Client: A tyrosine stands out in this site, with a loop of the starting binder resting against it. The target is an N-terminal Ras-GEF domain-containing protein from Panheteroptera, possibly just one domain of it.

Target: MLQAVVYREGNLVSGRLEALIQHMVPTNDYYPDRAFLFAFLLTSRLFVKPHDLLGQICNESSAKEKMEGPSQPLIRLIGEWSETFPYDFRDERVMSHVREVAESCVGLEEDTRGEVSLVLQSLLEKLTSLERYEAYIHSVRAHATASLGSLSQVSL

Starting minibinder, 64 residues: MSFLSDVKELAIPFLIFELRERYGDDEDEEELIREVIERLEKFADDPTIRLAIRFLRERLRRRR

The two are predicted to dock like this:
Amino acid sequence: MLQAVVYREGNLVSGRLEALIQHMVPTNDYYPDRAFLFAFLLTSRLFVKPHDLLGQICNESSAKEKMEGPSQPLIRLIGEWSETFPYDFRDERVMSHVREVAESCVGLEEDTRGEVSLVLQSLLEKLTSLERYEAYIHSVRAHATASLGSLSQVSL
Amino acid sequence: MSFLSDVKELAIPFLIFELRERYGDDEDEEELIREVIERLEKFADDPTIRLAIRFLRERLRRRR
Repeated sequence: MLQAVVYREGNLVSGRLEALIQHMVPTNDYYPDRAFLFAFLLTSRLFVKPHDLLGQICNESSAKEKMEGPSQPLIRLIGEWSETFPYDFRDERVMSHVREVAESCVGLEEDTRGEVSLVLQSLLEKLTSLERYEAYIHSVRAHATASLGSLSQVSL
Repeated sequence: MSFLSDVKELAIPFLIFELRERYGDDEDEEELIREVIERLEKFADDPTIRLAIRFLRERLRRRR
């Protein structure tokens, strides 16, 4: 279950973090279990930024597969990440990795392209929903500010 | 459905275990949970993370 733990001042989790990141890297023979995936995505942000983590996972996955383009397990991982922590994908540096994955899929098999398309569609729907939520909150704040502004126009 | 169970049963014990490995066994669970909450607050606009923080606060309240 746990691998050997490496301890270092200020970088204790980084030693263990790098080993744990390897357990996030999917291959055709390995996919992280759901509980680990969730726990690691929640906890790792305390020590590494989501965009750095996704970048490392993508690089490691490409190196291991020796395939043209991203593997199906990597696409699945991105999909599950976006379902669980969609706010991470508002960061343009995260989305840069997603776009690279999507662009590399043009020449892949239909099944893989279909899965990428579904993941991208789901992600776009979530980001649109988040954007609508933020617009709503902004509208509420704007109405409150306009009301305060009207009150401030009253002669005191 | 199983999301709340996954947070309680898997993710929070995993977080506490990782923090004990970093800070040592001298810290009690209550202090470690407070540290996790404080660090997660930076991401609190995410509804998943707000839920995790709420669950961690509930765990602290029940331990008192």

How do they fit together?

Consultant: Every structure and outcome here comes from computer models of the pair, not from measurement. The binder's first helix lies along target A35, F38, A39, T43, L46 and F47. Its second meets R45 and L46, the following loop rests on that tyrosine, Y87, and its third reaches L42, T84 and F85.

Client: The first round makes Y23V in helix 1 and R39W in helix 2. Y23 has no consistent partner, and R39 grazes target L46 and F47. What happens?

Consultant: The variant is expected to be a weaker binder, so the starting design stays. It has no reliable placement on the target, leaving no contacts to explain the loss or implicate either change.

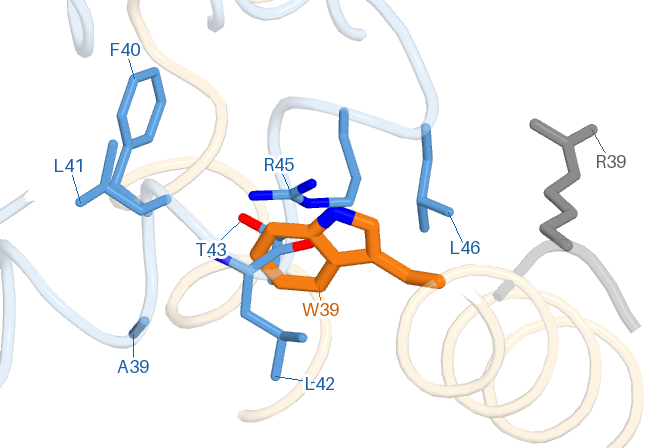
R39W overlaid on the earlier pose, with the old side chain gray, the new one orange, and target residues including L42, R45 and L46 blue. These views use one predicted model apiece and draw its polar contacts as dashes; the description keeps to bonds found in a majority of the models.

Client: What about D6E, E18Q and I49V? In helix 1, D6 has no settled contact and E18 brushes target R16. In helix 3, I49 sits against target R45 and F85.

Consultant: Together they are predicted to stabilize the complex, and all are kept. Q18 hydrogen-bonds to the target's G15 backbone and lies against L17 and F47. E6 only skims target A35, and V49 skims L42 and F85. A neutral amide may suit those nonpolar neighbors, but its contribution isn't isolated.

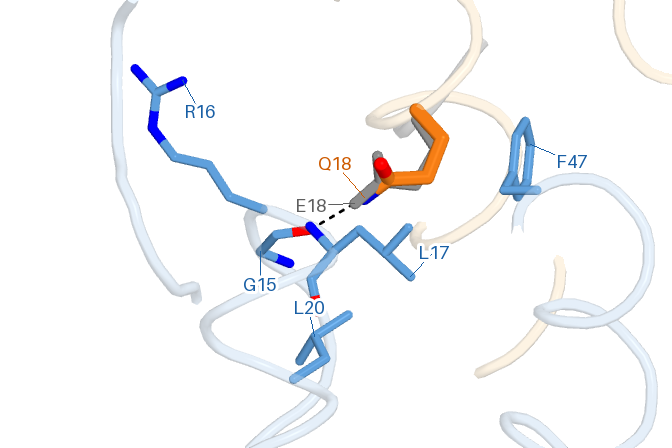
E18Q near target G15, L17 and F47, with the old binder overlaid on the new pose.

Client: Next come L10T, F17I and D46Y. Along helix 1, L10 touches target V13, A35 and F36, and F17 touches G15 and R16. The loop's D46 meets target Y87, near the similarly charged D88.

Consultant: This set is computed to be strongly unfavorable and is dropped. No dependable bound arrangement emerges. Threonine may be too small and polar for leucine's hydrophobic patch, though the other changes could matter as much.

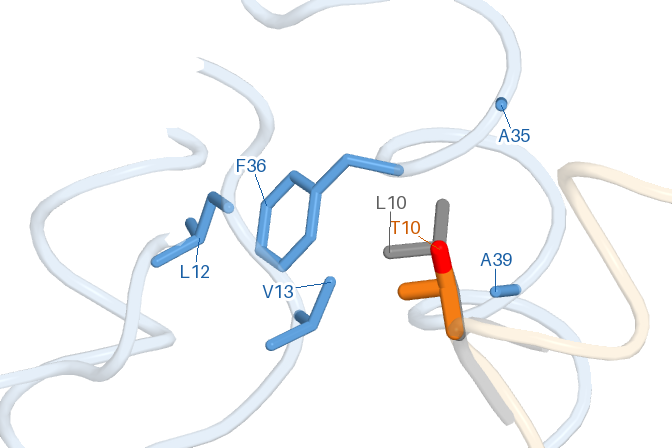
L10T beside target V13, A35 and F36.

Client: And Q18L with T48F? Q18 has that bond to target G15. T48, in helix 3, contacts target F38 and F85 and hydrogen-bonds to the T84 backbone.

Consultant: The pair is predicted to destabilize the complex greatly, so neither stays. The binding geometry is uncertain. Both changes remove side-chain hydrogen bonding, and phenylalanine adds bulk, but this round cannot separate their effects.

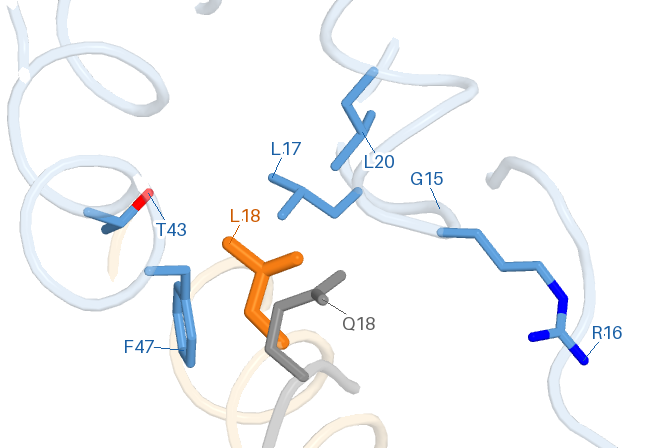
Q18L among target G15, L17 and F47.

Client: In helix 2, what do V36A and F43Y do? V36 leans on target L46, and F43 on R45.

Consultant: This is expected to be a stronger binder and becomes the best design so far. Y43 keeps the R45 contact, while A36 hardly reaches L46. Binder V49 settles against target F85, and D45 loses a backbone hydrogen bond to target Y87. These contacts don't clearly explain the gain.

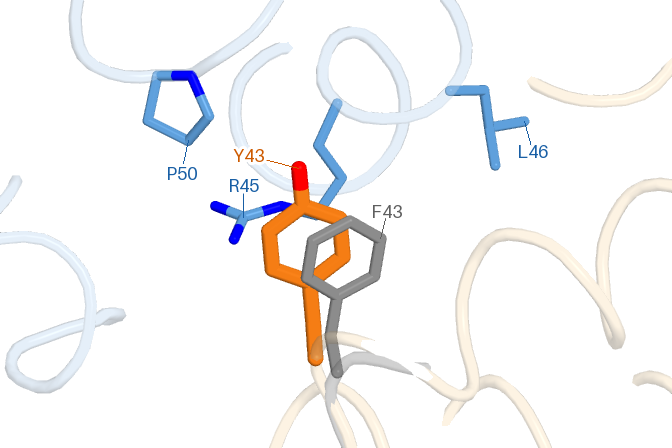
F43Y beside target R45, L46 and P50.

Client: Then Q18E and Y43Q? Q18 currently bonds to target G15 and touches F47, while Y43 lies on target R45.

Consultant: Predicted binding is about the same, and the changes aren't adopted. E18 hydrogen-bonds to the target's L17 backbone and contacts L17 and F47, while Q43 scarcely reaches R45. Gains and losses may cancel. Glutamate's return also cautions against crediting the earlier improvement to E18Q alone.

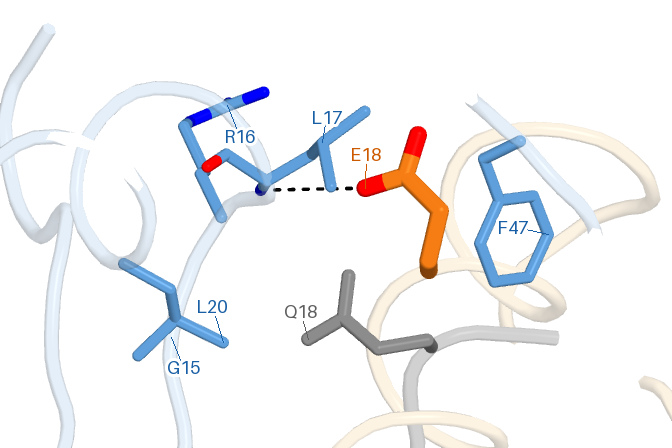
Q18E near target R16, L17 and F47.

Client: How about R22D and D46S? R22, in helix 1, rests on target F47, and D46 on Y87.

Consultant: They are computed to be highly unfavorable and are discarded. Without a trustworthy pose, I can only suggest a cause: arginine's long hydrocarbon stem can cover an aromatic ring, which short, charged aspartate does poorly. D46S may contribute too.

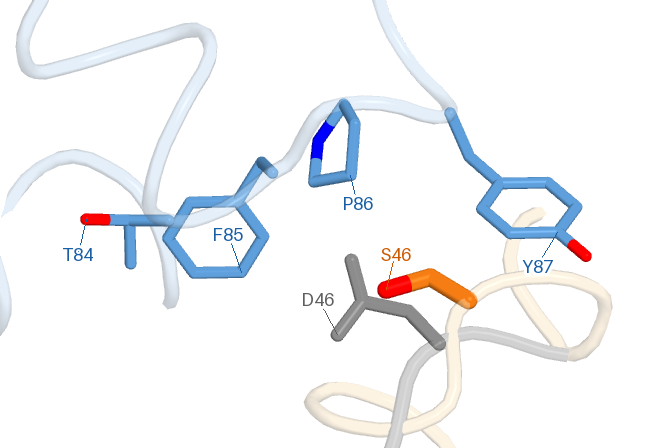
D46S beside target T84, F85 and Y87.

Client: This round puts A11V, L15A and Q18R in helix 1. A11 lightly touches target A39, L42 and T43, L15 covers T43 and L46, and Q18 meets G15 and F47.

Consultant: The result is expected to be a much weaker binder and is set aside. Its position on the target is unresolved. Alanine could leave a hydrophobic gap, valine could crowd a close approach, and arginine could be repelled by target R16.

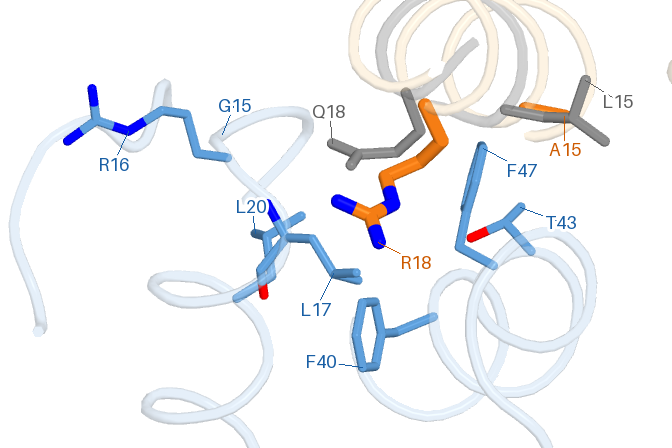
Q18R and L15A overlaid on the earlier pose, near target R16, T43 and F47.

Client: What of E21D and P47W? E21, in helix 1, just reaches target R16, and P47 begins helix 3 against target Y87.

Consultant: They are computed to be roughly neutral, so the best design so far stands. D21 forms a salt bridge with R16, but W47 only grazes target F38, and binder Y43, D45 and T48 lose some packing. That may offset the new charge pair.

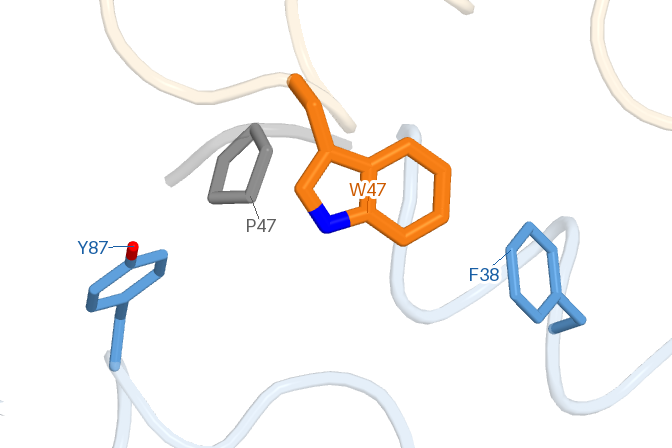
P47W with target F38 and Y87.

Client: And L15Y with F17Q? L15 sits on target T43 and L46, and F17 on G15.

Consultant: These are predicted to destabilize the complex severely and aren't kept. No credible pose results. Tyrosine may be too bulky where alanine seemed too small, though neither change at position 15 comes alone.

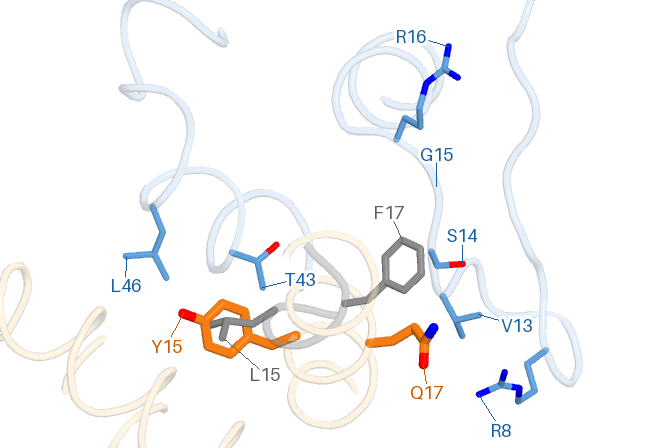
L15Y and F17Q near target G15, R16, T43 and L46.

Client: In the loop, D45 and D46 both touch target Y87. What follows from D45I and D46I?

Consultant: The pair is computed to be very unfavorable and is left behind. Both isoleucines still contact Y87, and I45 adds target E134, but binder P47 loses Y87 and V49 loses F85. Branched hydrophobic residues may distort a loop better served by polar ones.

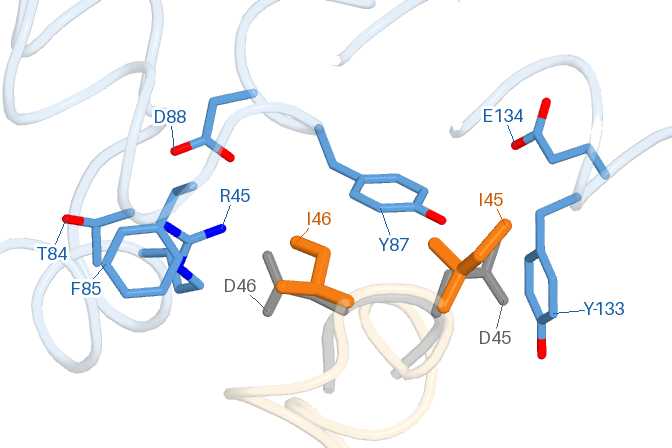
D45I and D46I near target Y87, D88 and E134.

Client: Now F14K and R39V. F14, in helix 1, nestles among target V13, S14, L20, F36, A39, F40 and T43. Binder R39 lies against target L46 and hydrogen-bonds to its backbone.

Consultant: A far weaker binder is expected, so neither carries forward. The model cannot place it with confidence. Burying lysine's charge in a mostly hydrophobic pocket is probably costly, and valine cannot make arginine's side-chain hydrogen bond.

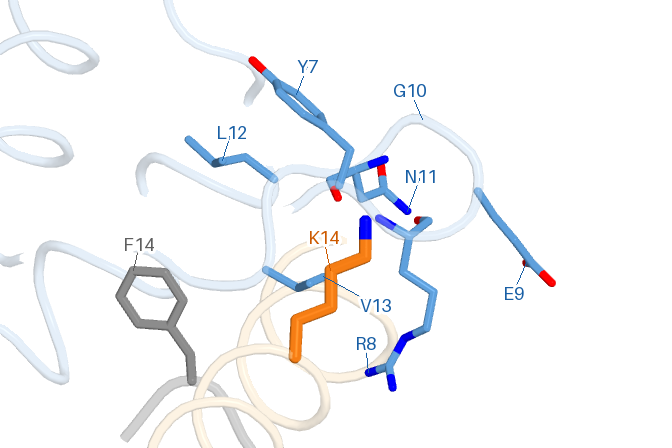
F14K overlaid on the earlier pose, with target G10, L12 and V13.

Client: What about F14L, in that same pocket, with D46N, where aspartate touches target Y87?

Consultant: The complex is predicted to be about as stable as before, and the design stays unchanged. L14 contacts target V13, L20, F36 and A39, and N46 retains Y87. Binder L51 and F55 gain target L42, while Y43, D45 and T48 lose some packing. Leucine preserves hydrophobicity and asparagine preserves shape, which may explain the tolerance.

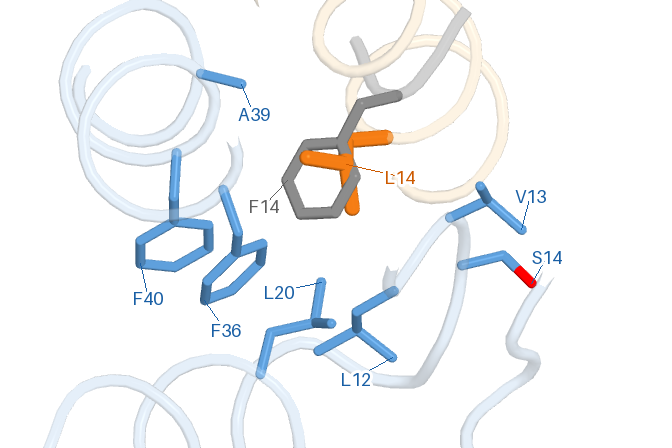
F14L among target V13, L20, F36 and A39.

Client: Next are Q18L and D45E. Q18 bonds to the target's G15 backbone and touches F47, while D45 rests on target Y87.

Consultant: These are predicted to stabilize the complex greatly, and both join the best design so far. L18 lies against F47 without the hydrogen bond. E45 keeps Y87 and forms a salt bridge with target R90, despite the nearby negative charge of target E134. Glutamate's extra reach and leucine's hydrophobicity could both help. Since Q18L is accommodated here, T48F becomes the likelier cause of their earlier joint loss.

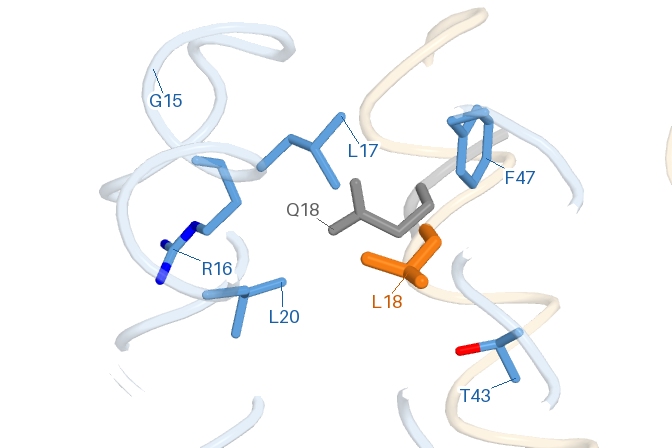
Q18L beside target L17, L20 and F47.

Client: How do F14L and T48F fare together? F14 now contacts target L20, A39, F40 and T43, and T48 contacts F38 and F85.

Consultant: They are computed to be strongly unfavorable and are dropped. L14 retains only A39 and F40, while F48 meets target T84 and F85 but leaves F38. F14L was tolerated in other company, whereas both variants with T48F fare badly, suggesting that a large ring fits poorly at 48.

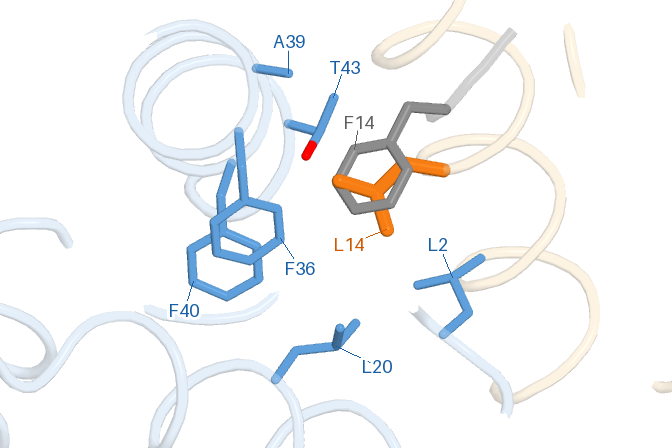
F14L near target L20, A39, F40 and T43.

Client: And F14M with L19M? F14 occupies the same pocket, and L19, further along helix 1, touches target L46 and F47.

Consultant: Expected binding strength hardly shifts, so neither is adopted. M14 reaches target S14, L20, F36, A39, F40 and T43. M19 keeps only F47, and binder R39 loses its bond to target L46. Flexible methionine seems able to fill the pocket, though losses around L46 might mask a benefit.

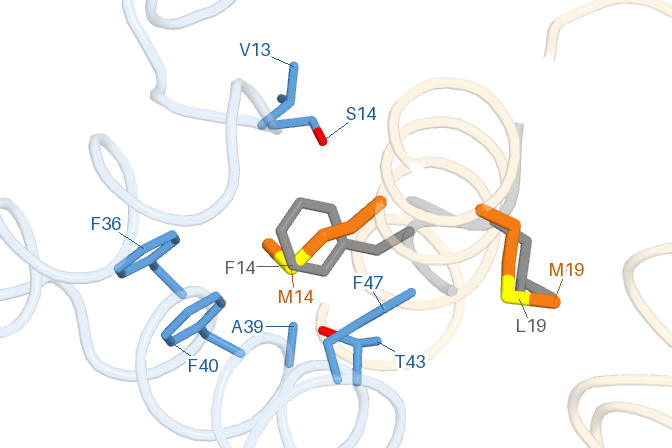
F14M and L19M with target F36, F40, T43 and F47.

Client: What about L15T and E21Q? L15 covers target T43 and L46, and E21 lies against target R16.

Consultant: This variant is expected to be a weaker binder and isn't kept. T15 only brushes T43 and L46, Q21 moves to target L12, and binder A36 loses L46. Reduced hydrophobic coverage, lost attraction to R16, or both could be responsible.

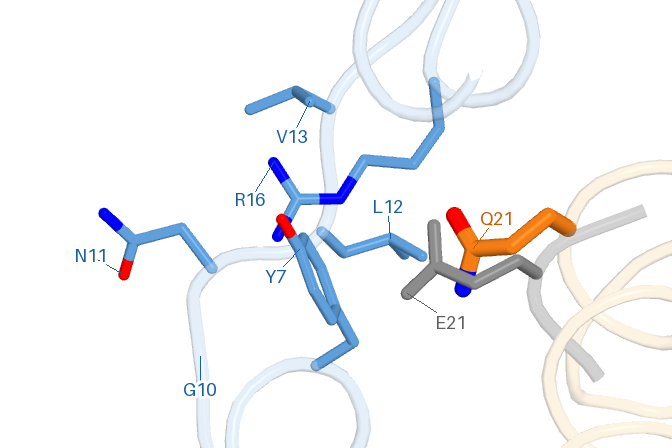
E21Q near target L12, V13 and R16.

Client: Which design comes out best overall?

Consultant: The one carrying D6E, E18Q followed by Q18L, V36A, F43Y, D45E and I49V. It is expected to be a much stronger binder than the start, and its interface is modelled with confidence.

Its sequence is: MSFLSEVKELAIPFLIFLLRERYGDDEDEEELIREAIERLEKYAEDPTVRLAIRFLRERLRRRR

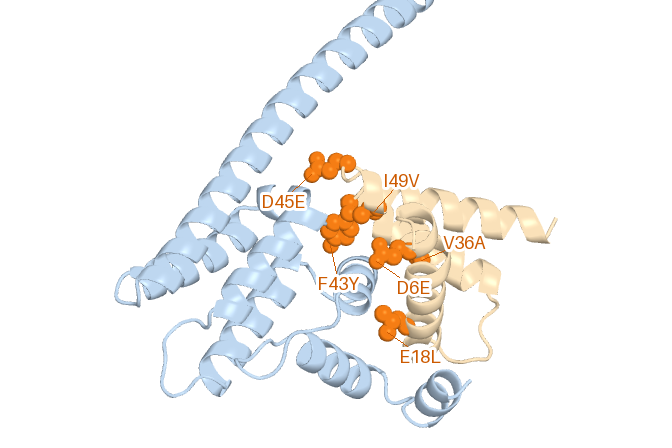
The whole final complex, with the target pale blue, the binder pale orange, and side chains that differ from the start as orange spheres.

Client: So what does this target want from a binder?

Consultant: The predictions favor a hydrophobic face on helix 1. Binder F3, V7, L10 and A11 cover the patch around target A35, F38 and A39. F14 fills the pocket by target L20 and F40, with methionine or leucine tolerated in some combinations. Leucines at 15, 18 and 19 cover target T43, L46 and F47.

Around that core, they favor long side chains: binder R22 on target F47, R39 bonding to the target's L46 backbone, and E45 reaching target R90. The loop seems to suit aspartate or asparagine at 46, against target Y87, followed by compact T48 against target F38 and F85.

They disfavor variants with a charge at 14, a replacement for L15, a polar residue at 10, shortened arginines at 22 or 39, isoleucines in the loop, or phenylalanine at 48. Because the changes come in groups, each of these single-position preferences remains an inference.